Design review of a minibinder against the KH-like domain of GTPase Der

The target is the KH-like domain of GTPase Der from Polaromonas sp.

Target sequence: RKMSTPVLTRLLLEAVQFQQPQRSGMFRPKMRYAHQGGMNPPIIIIHGNSLEHVTEAYKRYLEGRFRKEFDLVGTPMRIQMKSSH

Starting binder sequence: MSEEEEFEFESAEDAIKEVRKYRKDKKVLKKIVKQIEKEAEKFTKAELIRIILAVLEAYDEGDEELKKYLEKFIDKIWEVIDKLEEKAEEEEQQ

Here is the predicted structure of the unmutated complex.
Amino acid sequence: RKMSTPVLTRLLLEAVQFQQPQRSGMFRPKMRYAHQGGMNPPIIIIHGNSLEHVTEAYKRYLEGRFRKEFDLVGTPMRIQMKSSH
Amino acid sequence: MSEEEEFEFESAEDAIKEVRKYRKDKKVLKKIVKQIEKEAEKFTKAELIRIILAVLEAYDEGDEELKKYLEKFIDKIWEVIDKLEEKAEEEEQQ
Repeated sequence: RKMSTPVLTRLLLEAVQFQQPQRSGMFRPKMRYAHQGGMNPPIIIIHGNSLEHVTEAYKRYLEGRFRKEFDLVGTPMRIQMKSSH
Repeated sequence: MSEEEEFEFESAEDAIKEVRKYRKDKKVLKKIVKQIEKEAEKFTKAELIRIILAVLEAYDEGDEELKKYLEKFIDKIWEVIDKLEEKAEEEEQQ
């Protein structure tokens, strides 16, 4: 399934607004935009800062929101984090 | 005439309309987003996010060179957002 970048990014930012990722010391993970990196399985690539500090629990939270919105229940899906410094 | 274009956008909605109007014209779009970058600090976070989302419509249709250009623009807009948030936090602490 093809997922457009503005839709993915809107969903990402809404998810973050509803429940923000935990801070790590002086740094807060910041999620800037998302795009699709593959289709079989769907890969959602998230760009931002300090993403190495995102917990596995928060990644599962994001996966749940994307899976629900794109009707991907029962479909393998992966999130990749790309962090810039 | 100076190469420095005057600030043309009076609102975020005007900027969004220009991005959408020229989403398939790579050279004009690059000029539009560069001008938005120059004016970014006058917009709110919510407005800047709406501008980013409009630019991402062009991202999906762009070639690799345009995609990389727009990614850099988006990163710079987020730097403005982050700077505005840091300044607000510092003033609250004062």

Every structure and every change in binding described here is predicted rather than measured.

The first candidate carries D75H, in the binder's fourth helix, and is predicted to be a slightly stronger binder than the starting design. Asp75 forms a salt bridge with target Arg32. Histidine replaces it with a hydrogen bond and also rests against target Tyr33, so the ring's added contact may offset the lost charge. This candidate becomes the parent sequence.

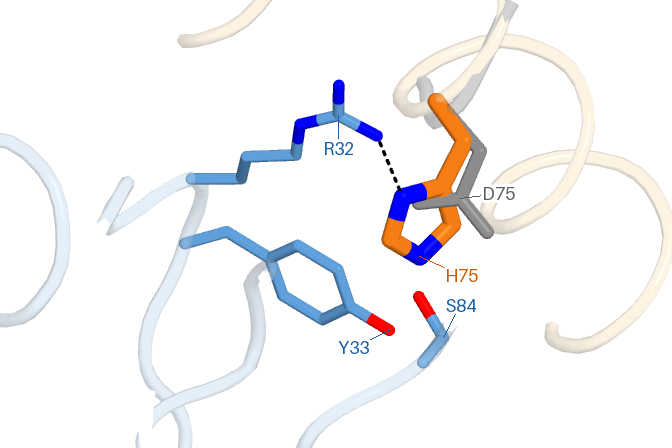
D75H beside target Arg32, Tyr33 and Ser84, with the old side chain gray, the new one orange and target residues blue. Throughout, dashed lines are the polar contacts of just the one model drawn; the discussion ignores those that don't recur across predictions.

Per the model, E71G, a turn earlier in the same helix, probably boosts affinity slightly. Both glutamate and glycine only graze target Tyr33, but after the swap binder Leu56 reaches that ring and binder Tyr59 settles against target Tyr33 and His35. Removing the side chain may let the neighboring third helix sit closer. The swap is kept.

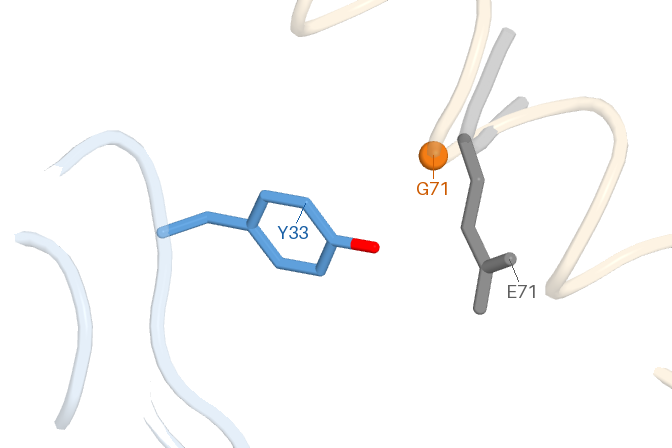
E71G next to target Tyr33.

W78Q, also in the fourth helix, makes the design bind worse in the prediction. Trp78 lies against target Leu13 and Arg32 and hydrogen bonds to the Arg32 backbone. Glutamine preserves the contacts with Arg32 but misses Leu13, and binder His75 loses its hydrogen bond to Arg32. This parent sequence seems to benefit from the broad indole ring, and Trp78 stays.

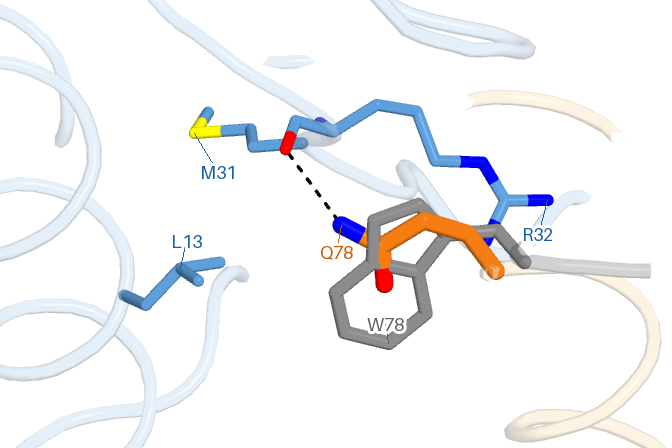
W78Q with target Leu13, Met31 and Arg32.

Together, T44N, I74V and E79D produce tighter predicted binding than the parent sequence. Binder position 44 is in a loop and has no lasting contact with the target before or after. In the fourth helix, Val74 touches target Tyr33 as isoleucine did, while Asp79 forms a salt bridge with target Arg32, which glutamate only brushed. Binder His75 adds a backbone hydrogen bond to that arginine. No single swap can be credited, and all three enter the parent sequence.

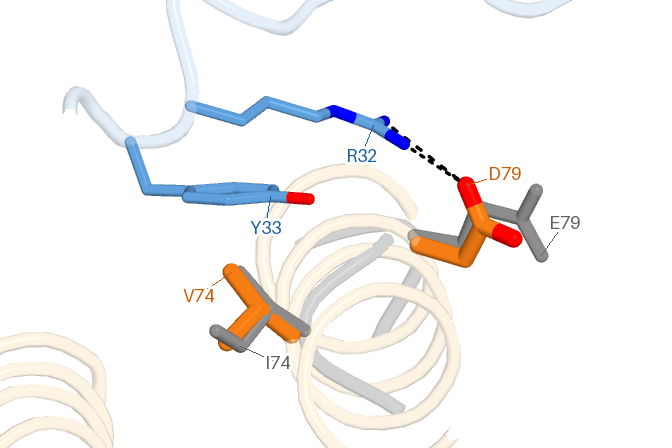
I74V and E79D beside target Arg32 and Tyr33.

On this prediction, V74Y would make binding far weaker. Tyrosine keeps valine's contact with target Tyr33 and adds a hydrogen bond to the target Arg32 backbone. However, binder Tyr59 comes away from target Thr5 and Tyr33, and binder Leu53 from target Pro6. The large ring probably wedges the third helix off the surface. Val74 stays.

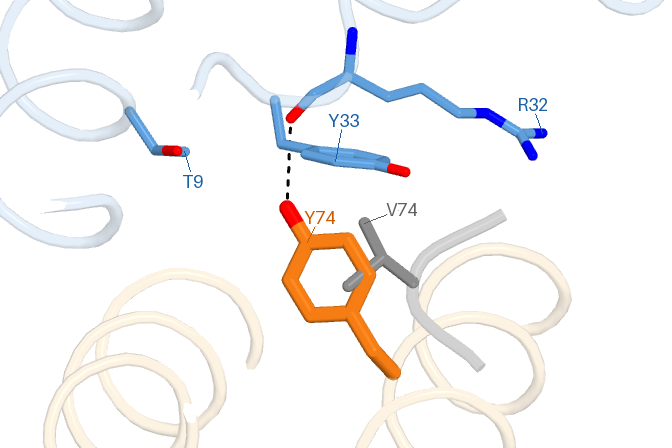
V74Y among target Thr9, Arg32 and Tyr33.

Tried again on the current parent sequence, W78Q gives a binder modelled as about equally effective. Glutamine again holds the backbone of target Arg32 and gives up target Leu13. The cost of losing tryptophan thus appears to depend on its surroundings, perhaps because binder Asp79 now helps secure Arg32. The swap is not kept.

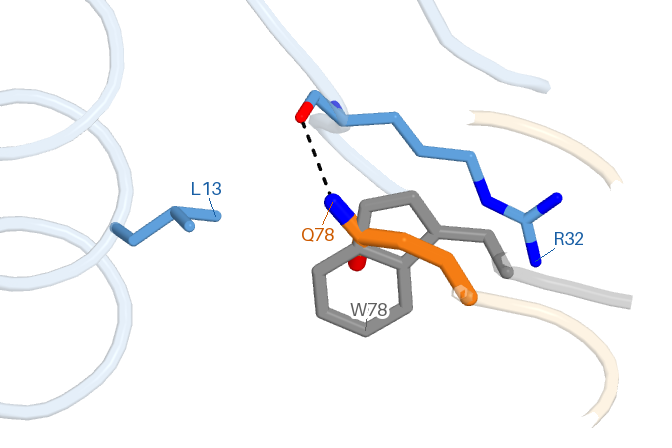
W78Q with target Leu13 and Arg32.

The model suggests that W78Y lowers affinity. Tyrosine also retains the backbone hydrogen bond to target Arg32 and loses target Leu13. Since glutamine loses Leu13 without penalty here, a likelier cause is that the phenol ring shifts the fit: binder Leu53 and Leu56 both leave target Pro6. Trp78 remains.

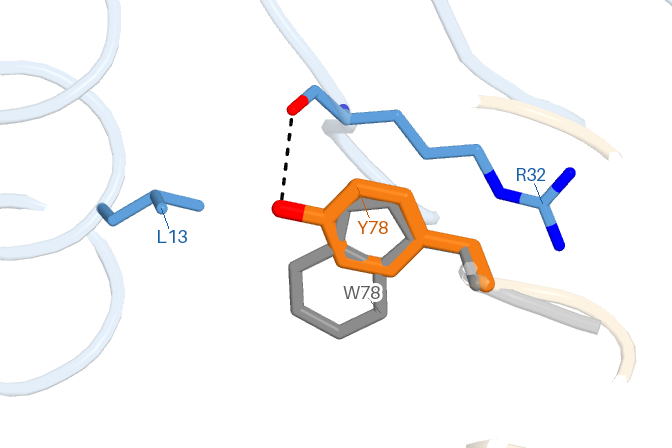
W78Y with target Leu13 and Arg32.

Combining L53M, Y59W and D60A in the third helix makes computed binding far worse. In the parent sequence, Leu53 covers target Pro6, Thr9 and Arg10, Tyr59 meets target Thr5, Tyr33 and His35, and Asp60 hydrogen bonds to the side chain and backbone of Thr5. Alanine cannot supply those bonds, but the candidate cannot be placed reliably on the target, and blame cannot be divided among the swaps. None is kept.

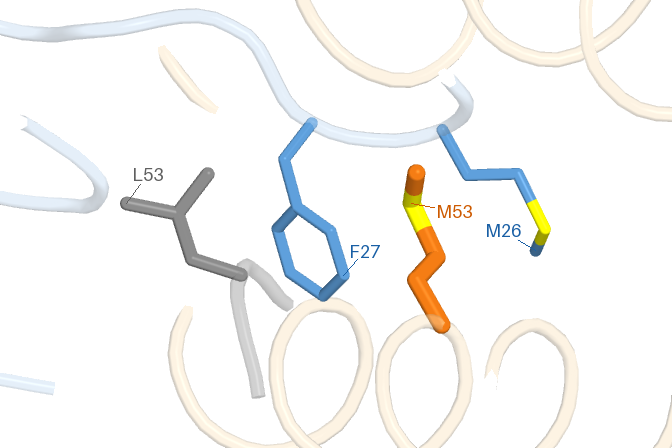
L53M, with the old binder laid onto the new pose, near target Met26 and Phe27.

Compared with the parent sequence, L56Y produces much looser predicted binding. Leu56, in the third helix, fits against target Thr5, Pro6 and Thr9. Tyrosine trades Thr9 for target Tyr33, while binder Tyr59 loses Thr5, Tyr33 and its hydrogen bond to target His35. The two binder tyrosines appear to compete for space, and Leu56 stays.

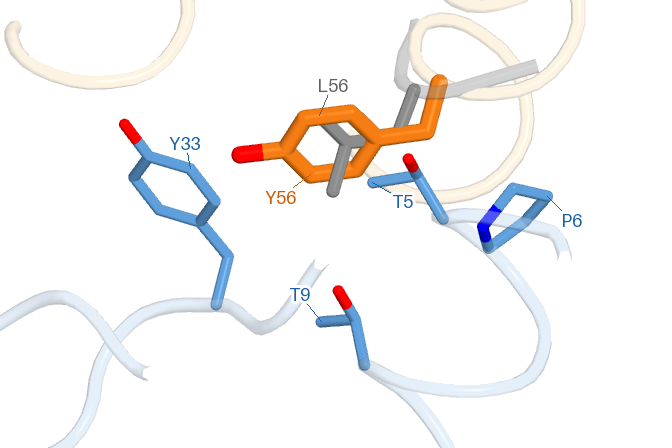
L56Y among target Thr5, Pro6, Thr9 and Tyr33.

L56I, Y59N and W78E together are expected to make binding far weaker. No dependable bound arrangement emerges, so the new contacts are unknown. The swaps remove the rings that meet target Tyr33, His35 and Leu13 and alter the branching beside target Pro6. Lost hydrophobic surface is a plausible cause, though no swap is isolated, and the candidate is dropped.

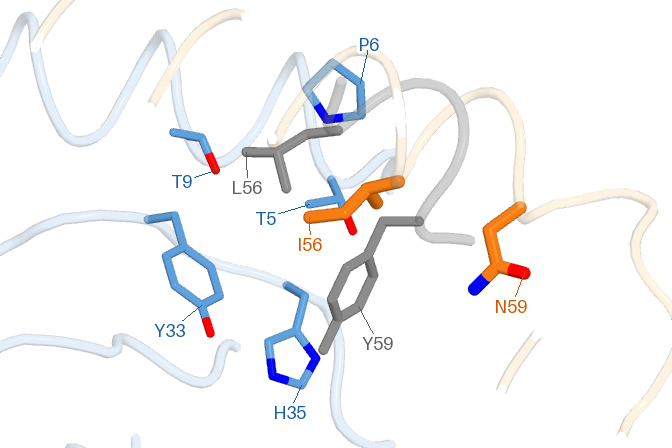
L56I and Y59N with target Thr5, Pro6, Thr9, Tyr33 and His35.

The L56Q candidate is predicted to be a slightly weaker binder. Glutamine keeps leucine's contacts with target Thr5, Pro6 and Thr9 and adds a hydrogen bond to Thr9, but binder Tyr59 slips off target Tyr33. Set beside L56Y, this suggests that the site tolerates polarity more readily than bulk. Leucine is retained.

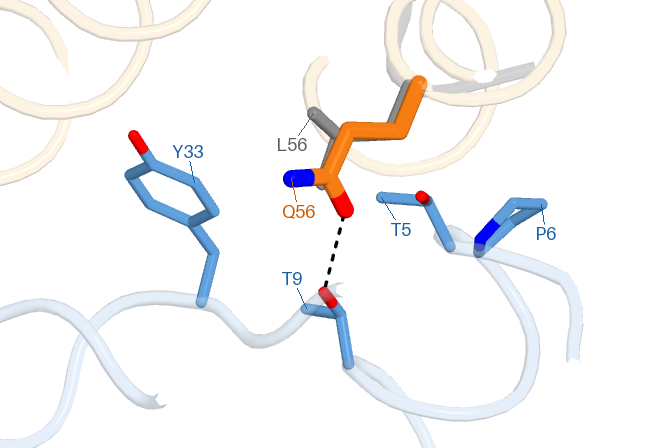
L56Q among target Thr5, Pro6, Thr9 and Tyr33.

Per the model, G71K probably lowers affinity. Lysine, like glycine, hardly meets target Tyr33, yet binder Tyr59 loses its hold on target Tyr33 and His35. Glutamate and lysine both fare worse than glycine, which points to side chain size more than the sign of the charge. Gly71 stays.

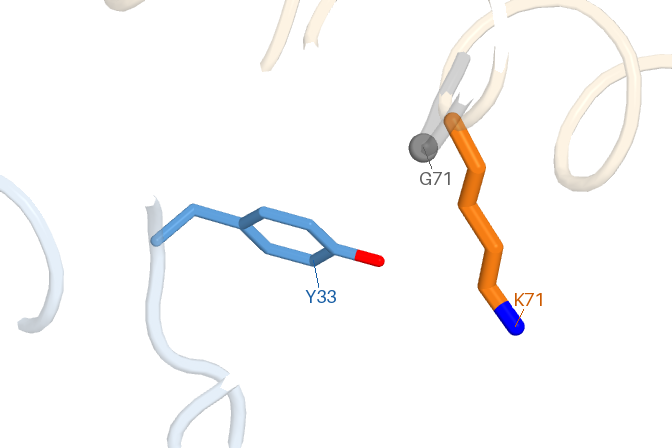
G71K next to target Tyr33.

With D79E, the design is computed to bind about as well as before. The longer side chain gives up the salt bridge with target Arg32, while binder Asp60 gains one with target Lys2. This reversal cautions against attributing the earlier three-swap gain to Asp79 alone. The parent sequence is unchanged.

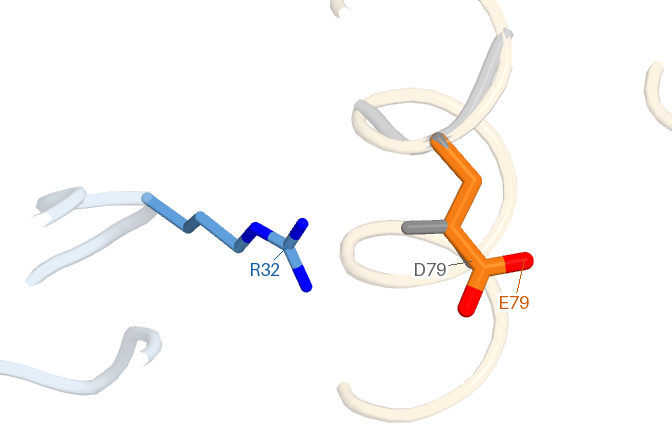
D79E beside target Arg32.

D79Q produces looser modelled binding than the parent sequence. The salt bridge with target Arg32 disappears, glutamine finds no stable partner, and binder Leu53 and Leu56 leave target Pro6. Because glutamate is tolerated without the bridge, negative charge near the arginine may matter more than an exact pairing. Asp79 remains.

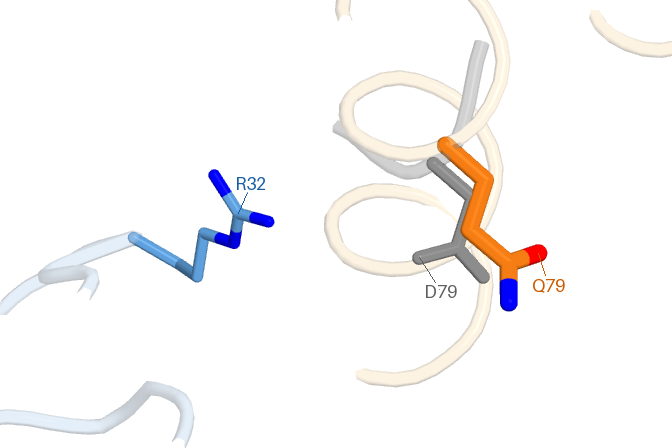
D79Q beside target Arg32.

On this prediction, D60Q, W78Y and D82E would together make binding far weaker. Gln60 keeps the hydrogen bond to the backbone of target Thr5 but not the one to its side chain, and Tyr78 misses target Leu13. Glu82, in the fourth helix, preserves aspartate's salt bridges with target Lys30 and Arg32. W78Y is already unfavorable alone, and the reduced grip on Thr5 may add to that, though D60Q is not isolated. All three are discarded.

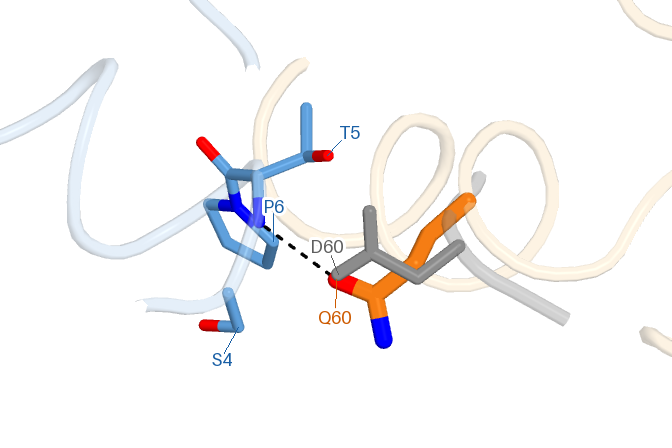
D60Q with target Ser4, Thr5 and Pro6.

The candidate with R23K, H75D and L84I is predicted to be about as effective a binder as the parent sequence. Binder positions 23, in a loop, and 84, in the fourth helix, make no persistent target contact in either form. His75 hydrogen bonds to target Arg32 and lies against target His47, Gly48 and Ser84, all of which aspartate exchanges for a salt bridge with Arg32. The trade appears even, and the swaps are not adopted.

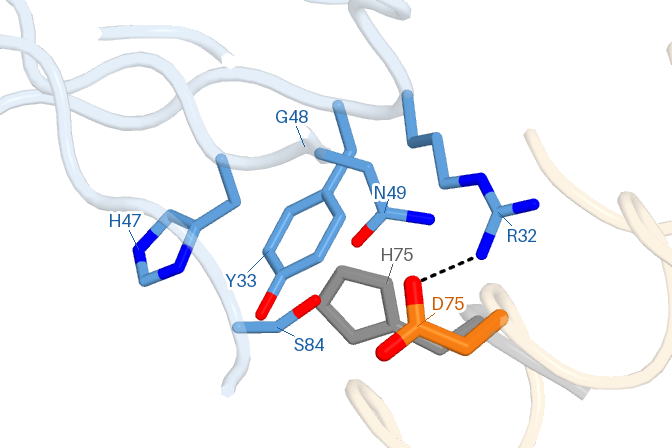
H75D among target Arg32, Tyr33, His47, Gly48, Asn49 and Ser84.

The model indicates that H75Q lowers affinity. Glutamine hydrogen bonds to target Arg32 and Ser84 but loses histidine's fit against target His47 and Gly48, and binder Tyr59 lets go of target Tyr33. It may fall short because it offers neither histidine's ring nor aspartate's charge. His75 stays.

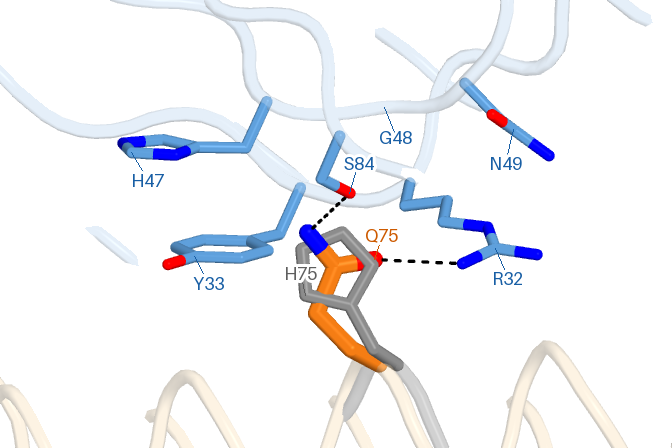
H75Q among target Arg32, Tyr33, His47, Gly48, Asn49 and Ser84.

H75D alone leaves predicted binding essentially unchanged. A salt bridge with target Arg32 again replaces histidine's wider contacts, so the slight early advantage of histidine is not evident in this background. The swap is not carried forward.

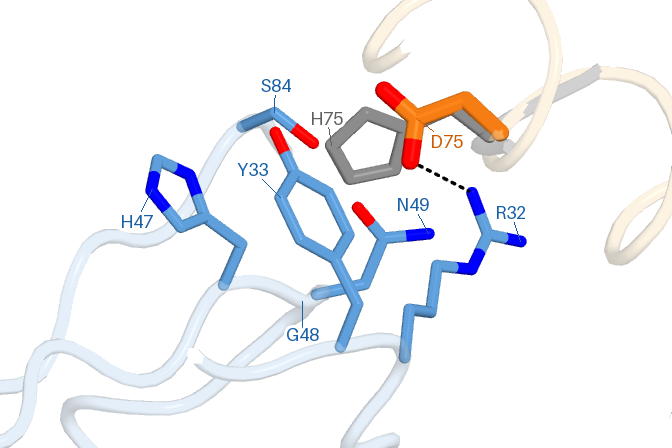
H75D with target Arg32, Tyr33, His47, Gly48, Asn49 and Ser84.

The best design overall carries T44N, E71G, I74V, H75 in place of aspartate, and E79D. It is predicted to bind far better than the starting design, and its interface is modelled with confidence.

Final binder sequence: MSEEEEFEFESAEDAIKEVRKYRKDKKVLKKIVKQIEKEAEKFNKAELIRIILAVLEAYDEGDEELKKYLGKFVHKIWDVIDKLEEKAEEEEQQ

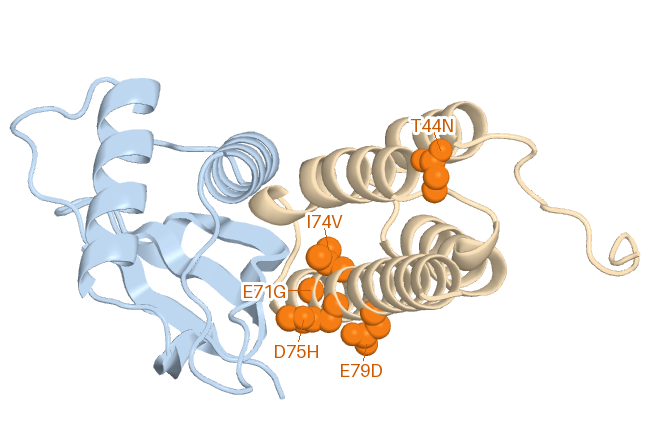
The whole final complex, with the target pale blue, the binder pale orange and side chains that differ from the start as orange spheres.

The predictions favor a binder that seats its third and fourth helices on the target together. On the third, Leu53 and Leu56 supply medium-sized aliphatic side chains for the target helix around Pro6 and Thr9, Asp60 accepts hydrogen bonds from target Thr5, and Tyr59 spans target Thr5, Tyr33 and His35. Positions 53, 59 and 60 change only in combinations, so their individual needs are less certain. On the fourth helix, glycine at 71 and a compact aliphatic residue at 74 seem to leave room for Tyr59 to settle.

Around target Arg32, the predictions favor histidine or aspartate at binder position 75, an acidic residue at 79, and tryptophan at 78, although glutamine matches it in the final background. Binder Asp82 adds salt bridges with target Lys30 and Arg32. The swaps to avoid are tyrosine at 56, 74 or 78, a long side chain at 71, and glutamine at 75 or 79. A new local hydrogen bond is not expected to help when it comes with the third helix losing its contacts.